Biochemist: The target is a NIPSNAP protein from Pseudomonadota: MYVERCTYHCLPDRLPALLDRFRNDTLRLFEKHDFRPLGFFVTEFGQNRPELVYLLAWDSLDQRMAAWQAFRADPEWTVARKKSEEDGFLVDAMSNDILIPTDFSPIR

The starting nanobody, numbered sequentially along its chain, is: QVQLQESGGGLVQAGGSLRLSCAASGRTDGVLATGWFRQAPGKEREFVAAISRGGNKIKYVDSVKGRFTISRDNSKNTVYLEMNSLKPEDTAVYYCGASLLGIWSVVMGIGISYWGQGTQVTVSS

A model of the two together, with the target as the first chain:
Amino acid sequence: MYVERCTYHCLPDRLPALLDRFRNDTLRLFEKHDFRPLGFFVTEFGQNRPELVYLLAWDSLDQRMAAWQAFRADPEWTVARKKSEEDGFLVDAMSNDILIPTDFSPIR
Amino acid sequence: QVQLQESGGGLVQAGGSLRLSCAASGRTDGVLATGWFRQAPGKEREFVAAISRGGNKIKYVDSVKGRFTISRDNSKNTVYLEMNSLKPEDTAVYYCGASLLGIWSVVMGIGISYWGQGTQVTVSS
Repeated sequence: MYVERCTYHCLPDRLPALLDRFRNDTLRLFEKHDFRPLGFFVTEFGQNRPELVYLLAWDSLDQRMAAWQAFRADPEWTVARKKSEEDGFLVDAMSNDILIPTDFSPIR
Repeated sequence: QVQLQESGGGLVQAGGSLRLSCAASGRTDGVLATGWFRQAPGKEREFVAAISRGGNKIKYVDSVKGRFTISRDNSKNTVYLEMNSLKPEDTAVYYCGASLLGIWSVVMGIGISYWGQGTQVTVSS
């Protein structure tokens, strides 16, 4: 199993709008495209606030690539993204890391 | 908030059938998948079956495949578990759970946001 850590470096005061896009659109589109979310977190303390971090599970990197490609090509996503950013962008930067669970991890 | 209410449990002879219902009320528009879990005395709760909101994705634990059928009625916001060819080892409290994350969350038993109270199923030999 691979775990993808996705980090959205959110613009000032835009975190509520980013979370609303997840509640209203992104989670449904993740389900539509067979994403496997493990958890969603906001940074409580740190230099990079406001920030959303979420974890996705994958069986393979090929599966990951195909899922993201299908998600990004979905017109429903394009519409949701444009609607959420009518008042300006939500994120200033995005990063992702591919992690492998340790043998003592409860998620493996 | 989402409220889940199970019904349809009871006592049945081995080889018999039961149909469980999970009626959902409240703000159900965010629910992406619903599933059934069961817990026998002294054991951990285990996944049984799951169905996506659209009804197009269905998963079962191997031990119930071919015997149990999960379905949904969109007009009633209700998910059903039809249990056939019941065995004594199917004896457990059955719970429904609703996920805001989707069917894999139900299968993994993680991220279940709402649980029902449970309904007892007892299969006598």

Structural biologist: All structures and binding effects here are predictions, and none has been measured.

Biochemist: What does L32Y+S52R do to the nanobody?

Structural biologist: Leu32 in CDR1 rests against Leu27 and Arg28 on a target helix, while Ser52 in CDR2 grazes that helix's Glu31. Computed binding drops sharply, and no reliable pose emerges. Both replacements are larger, so crowding is plausible, but either could be responsible.

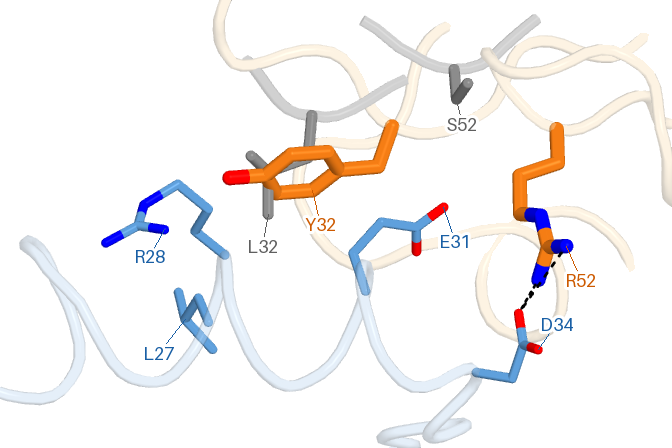
L32Y+S52R near target Leu27, Arg28, Glu31 and Asp34, with old side chains gray, new ones orange and target residues blue. Throughout, dashed lines are the polar contacts of just the one model drawn; a bond that most other predictions lack is treated as absent in the text.

Biochemist: How about L32I+L101R?

Structural biologist: Leu32 and CDR3's Leu101 both contact target Leu27, and Leu101 also reaches Phe40 on a strand. By the model, this variant is far less likely to bind, and its placement is uncertain. A charge probably suits that hydrophobic patch poorly, though the isoleucine may contribute.

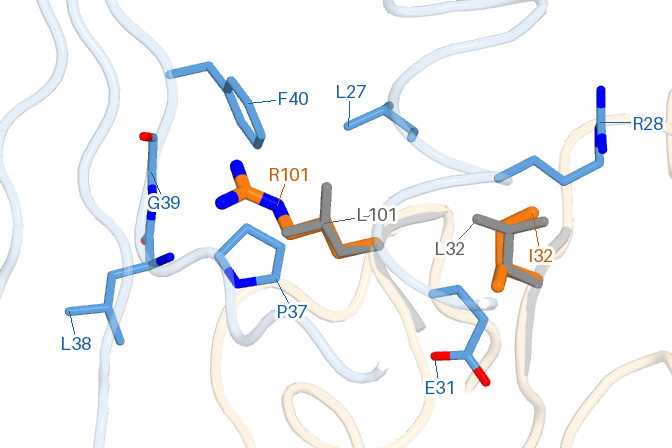
L32I+L101R laid onto the parent's pose, near target Leu27, Arg28, Pro37 and Phe40.

Biochemist: And G102R+I103N, further along CDR3?

Structural biologist: Gly102 brushes target Glu31, while Ile103 lies against it and hydrogen-bonds to it through its own backbone. The modelled interface deteriorates badly, leaving no dependable pose. Arginine might pair with glutamate in principle, but it may not fit here, and asparagine gives up a hydrophobic side chain.

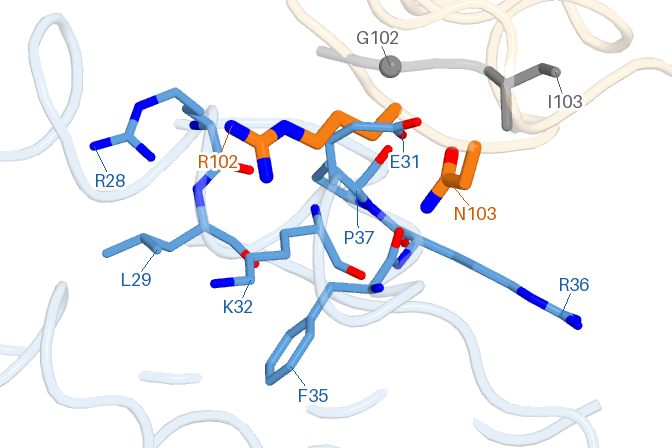
G102R+I103N laid onto the parent's pose, near target Glu31, Lys32, Phe35 and Pro37.

Biochemist: What about G102T+I103E at the same positions?

Structural biologist: Again the original residues both meet target Glu31. Computed binding falls steeply, without a trustworthy pose. The new glutamate could repel Glu31, or the branched threonine could constrain the loop.

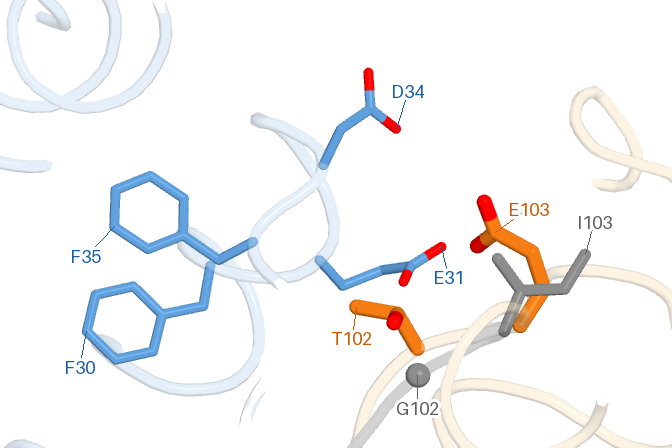
G102T+I103E laid onto the parent's pose, near target Phe30, Glu31, Asp34 and Phe35.

Biochemist: Where does L32I+I110P lead?

Structural biologist: Leu32 covers target Leu27 and Arg28, and CDR3's Ile110 leans on Leu38 in a target strand. The variant is much less likely to bind, by the model, which cannot place it reliably. Proline may distort CDR3, and isoleucine branches closer to the backbone than leucine. Neither mutation is tested alone.

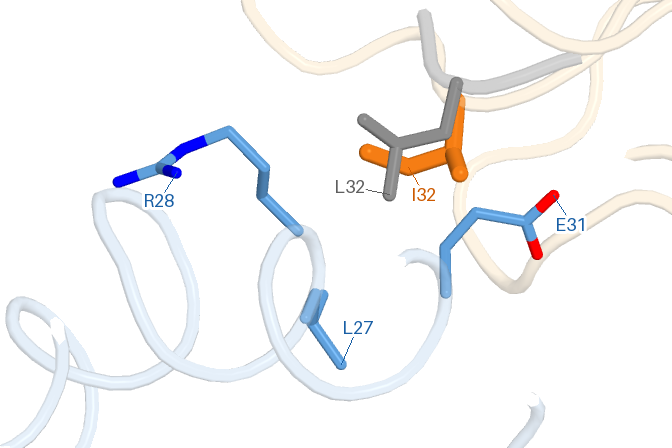
L32I beside target Leu27, Arg28 and Glu31.

Biochemist: What happens with K57Y+I103N+W104E?

Structural biologist: CDR2's Lys57 forms salt bridges with target Glu31 and Asp34 and hydrogen-bonds to the Glu31 backbone. Ile103 also meets Glu31, and Trp104 lies against target Arg36. Computed binding goes down, and the nanobody adopts a different pose. Tyr57 hydrogen-bonds to target His9 and contacts Asp92 and Ala93, Asn103 makes a backbone-to-backbone bond with Met94, and Glu104 touches Ser95. Removing the charge pairing and the large ring together probably undermines the original site.

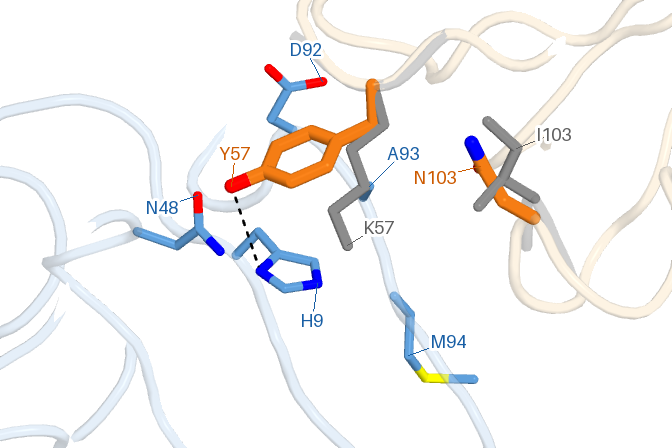
K57Y+I103N, with the old binder laid onto the new pose, near target His9, Asp92, Ala93 and Met94.

Biochemist: How does L100R+W104F compare?

Structural biologist: In CDR3, Leu100 only skims target Leu27, and Trp104 rests on Arg36. Computed binding is essentially unchanged. Arg100 also skims Leu27, while Phe104 keeps Arg36 and adds target Ala57. A smaller aromatic ring seems adequate here, although opposing effects could cancel. The starting design remains the parent sequence.

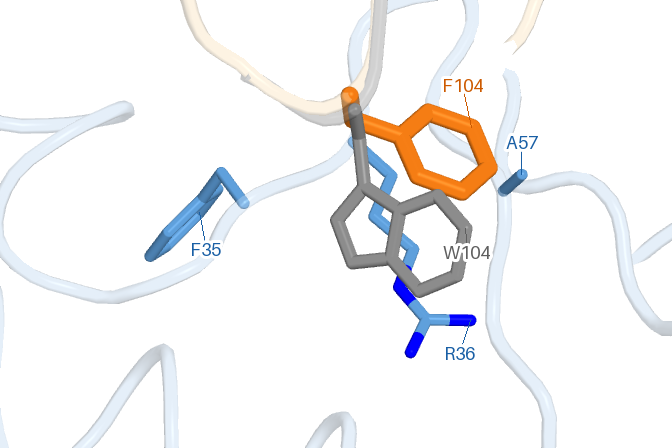
W104F beside target Phe35, Arg36 and Ala57.

Biochemist: What about S52N+G54D in CDR2?

Structural biologist: Ser52 hardly reaches target Glu31, and Gly54 has no consistent contact. The modelled interface improves, and this becomes the parent sequence. Asn52 sits against Glu31 and hydrogen-bonds to it, while Asp54 makes no lasting contact. Meanwhile Ile103 loses its backbone bond to Glu31, and Ile110 leaves target Leu38. The longer amide's reach to the carboxylate is the likeliest explanation, but the two mutations are not separated.

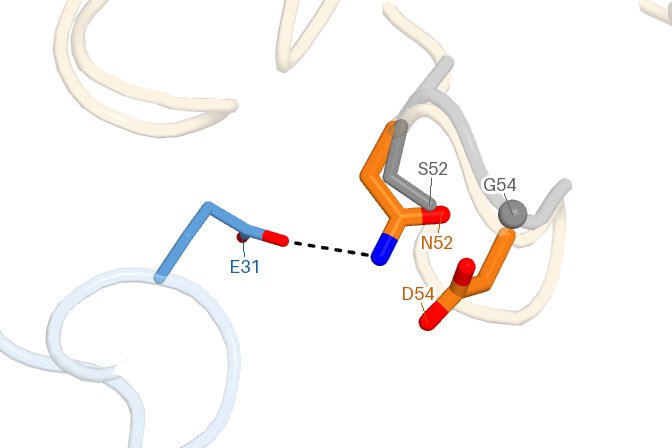
S52N+G54D beside target Glu31.

Biochemist: On that parent, what does I58T+G102S do?

Structural biologist: CDR2's Ile58 makes no regular contact, and Gly102 just brushes target Glu31. Computed binding holds about level, so neither mutation is kept. Thr58 stays clear, Ser102 lightly touches target Glu31, Phe35 and Pro37, and Trp104 gains Ala57. There appears to be room for serine, without an evident net benefit.

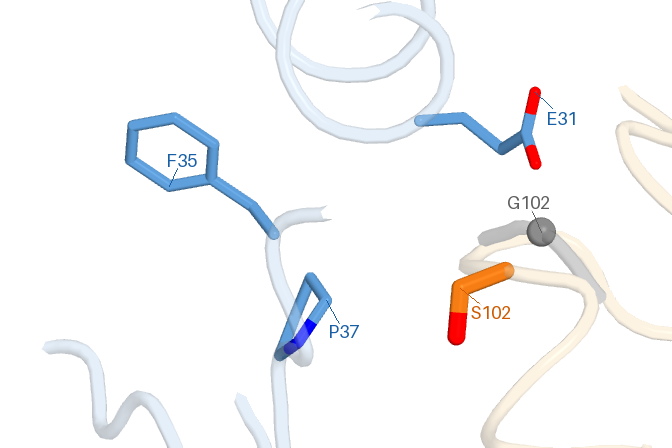
G102S beside target Glu31, Phe35 and Pro37.

Biochemist: And G102S+V106L+S113A?

Structural biologist: Of these CDR3 residues, only Gly102 meets the target, faintly, at Glu31. By the model, this variant is more likely to bind, and all three mutations enter the parent sequence. Ser102 makes the same light contacts as before, Trp104 again gains target Ala57, and Asp54 now sits near the like-charged Glu31. Leu106 and Ala113 have no persistent contacts. The contacts don't explain the gain, since the previous variant has the same additions at 102 and 104; an effect on loop shape is possible.

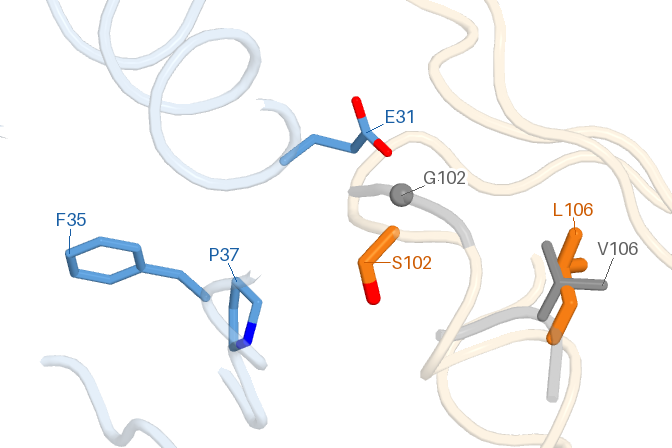
G102S+V106L, with target Glu31, Phe35 and Pro37.

Biochemist: What comes of L100W+S102M?

Structural biologist: Leu100 skims target Leu27, and Ser102 grazes Glu31, Phe35 and Pro37. The modelled interface deteriorates severely, with no credible pose. Added bulk may be responsible. Position 100 accepts a long, flexible arginine, but a rigid indole could be harder to fit, as could methionine at 102.

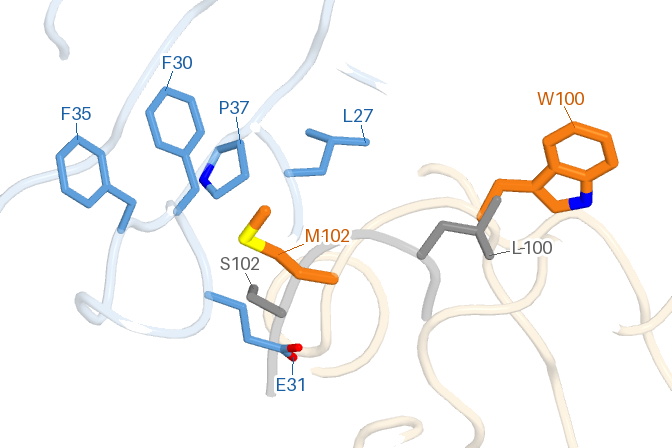
L100W+S102M near target Leu27, Glu31, Phe35 and Pro37.

Biochemist: How does K57R+S102R+W104S fare?

Structural biologist: In this parent, Lys57 pairs with target Glu31 and Asp34 and bonds to the backbones of Glu31 and Lys32. Ser102 makes its light contacts, and Trp104 spans target Arg36, Leu38 and Ala57. Computed binding plunges, and the pose is unresolved. Losing the ring or crowding position 102 could account for it, so this says little about whether arginine can replace Lys57.

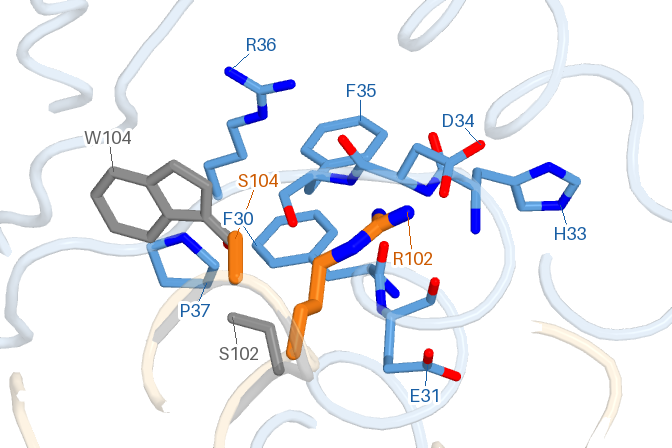
S102R+W104S laid onto the parent's pose, near target Glu31, Asp34, Phe35 and Arg36.

Biochemist: What about L101V+S102R+I110F?

Structural biologist: Leu101 contacts target Leu27 and Phe40, Ser102 grazes Glu31, Phe35 and Pro37, and Ile110 now has no stable partner. The model finds the variant far less likely to bind and settles on no firm pose. Every variant with Arg102 fares this way, suggesting limited space, though each carries other mutations. Valine also shortens the reach of position 101.

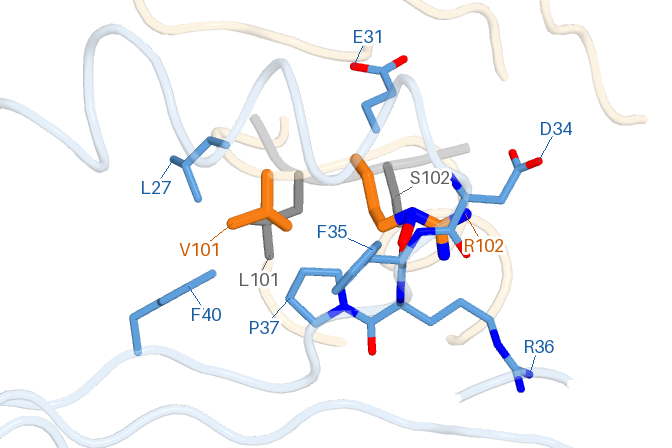
L101V+S102R near target Leu27, Glu31, Pro37 and Phe40.

Biochemist: What is the effect of V31I+R53S?

Structural biologist: CDR1's Val31 has no regular target contact. CDR2's Arg53 lies against target Arg28, bringing two positive charges together. Computed binding stays about the same, and the parent sequence stands. Neither Ile31 nor Ser53 engages the target consistently. Relief of repulsion may be offset by the lost packing.

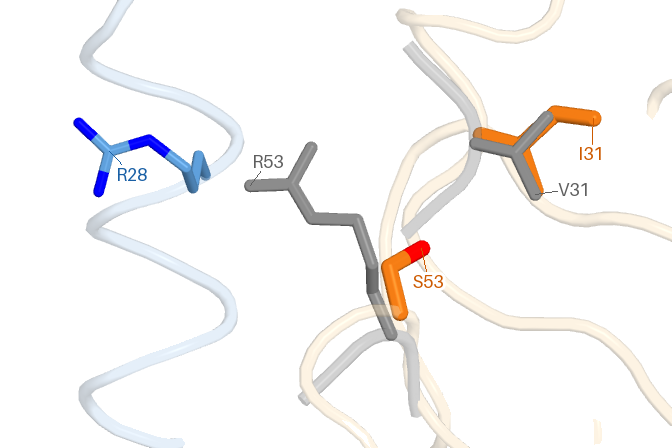
V31I+R53S, with target Arg28.

Biochemist: And R53S+L101I?

Structural biologist: Arg53 rests on target Arg28, and Leu101 bridges Leu27 and Phe40. Computed binding goes down a long way. Ser53 again loses contact, while Ile101 keeps Phe40 but trades Leu27 for Pro37. Trp104 loses target Leu38 and Ala57, and the binder's Met108 picks up Leu38. Since R53S is tolerated in the previous variant, L101I is the likelier cause, perhaps because its different branching shifts the loop.

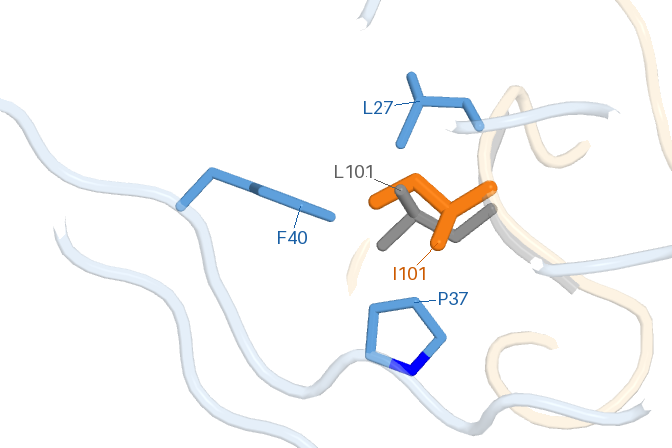
L101I beside target Leu27, Pro37 and Phe40.

Biochemist: What does L101V+W104F give?

Structural biologist: Leu101 touches target Leu27 and Phe40, and Trp104 covers Arg36, Leu38 and Ala57. The modelled interface deteriorates, though less than with R53S+L101I. Val101, like isoleucine, contacts Pro37 and Phe40 but misses Leu27. Phe104 retains Arg36 and Ala57 without Leu38. Phenylalanine is tolerated on the earlier parent, which points toward valine and the lost Leu27 contact, although the smaller ring may matter here too.

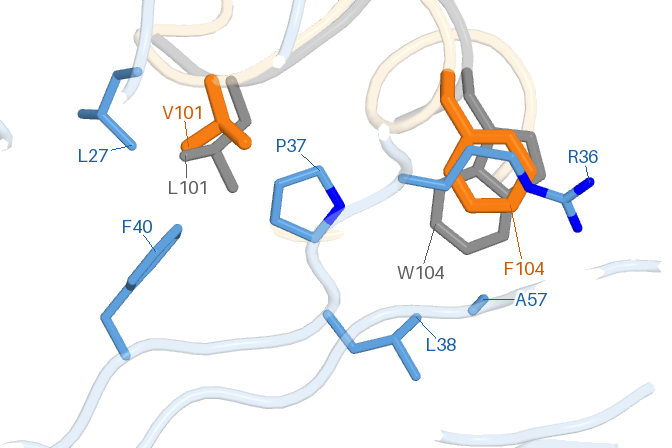
L101V+W104F near target Leu27, Arg36, Pro37, Leu38, Phe40 and Ala57.

Biochemist: How about L100R+M108R?

Structural biologist: Leu100 skims target Leu27, and Met108, also in CDR3, has no lasting contact. Computed binding goes up, and both mutations join the parent sequence. Arg100 still only skims Leu27, and the binder's Arg108 lightly touches the target's Met1 and its own Arg108. Such faint contacts don't explain the gain. L100R brings no net change alongside W104F, which hints at M108R without isolating it.

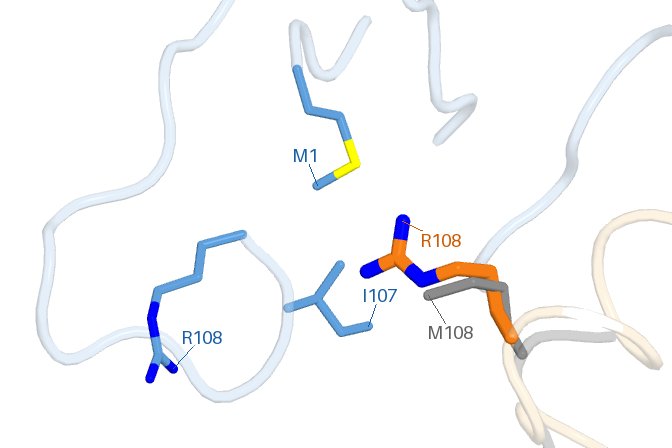
M108R beside target Met1, Ile107 and Arg108.

Biochemist: Which design is best overall?

Structural biologist: That one, carrying S52N+G54D+L100R+G102S+V106L+M108R+S113A. By the model, it is far more likely to bind than the starting nanobody, and its interface is confidently predicted. Its sequence is: QVQLQESGGGLVQAGGSLRLSCAASGRTDGVLATGWFRQAPGKEREFVAAINRDGNKIKYVDSVKGRFTISRDNSKNTVYLEMNSLKPEDTAVYYCGASRLSIWSLVRGIGIAYWGQGTQVTVSS

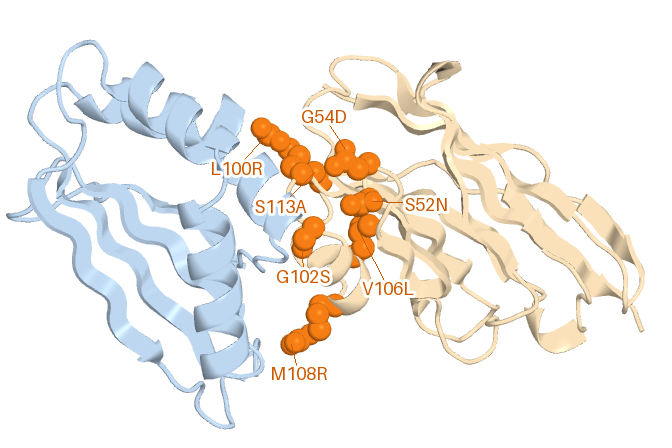
The whole final complex, with the target pale blue, the binder pale orange and side chains that differ from the start as orange spheres.

Biochemist: So what does this target want from a binder?

Structural biologist: The predictions favor polar partners for its acidic residues, with hydrophobic packing alongside. Binder Asn52 hydrogen-bonds to target Glu31, while Lys57 pairs with Glu31 and Asp34 and bonds to the helix backbone. Binder Leu32 covers target Leu27, Arg28 and Glu31, and Leu101 contacts Leu27 and, in the final design, Pro37. A large aromatic at 104, tryptophan here, lies across target Arg36, Leu38 and Ala57.

They also favor a small residue at 102, glycine or serine, and keeping Ile103. Positions 53 and 100 seem more forgiving, and the like charges near the target at Arg53 and Asp54 are tolerated. The changes to avoid are replacing either leucine at 32 or 101, even with isoleucine, adding bulk at 102, and putting a small or acidic residue at 104. Because every variant combines mutations, these preferences are inferred from patterns across variants.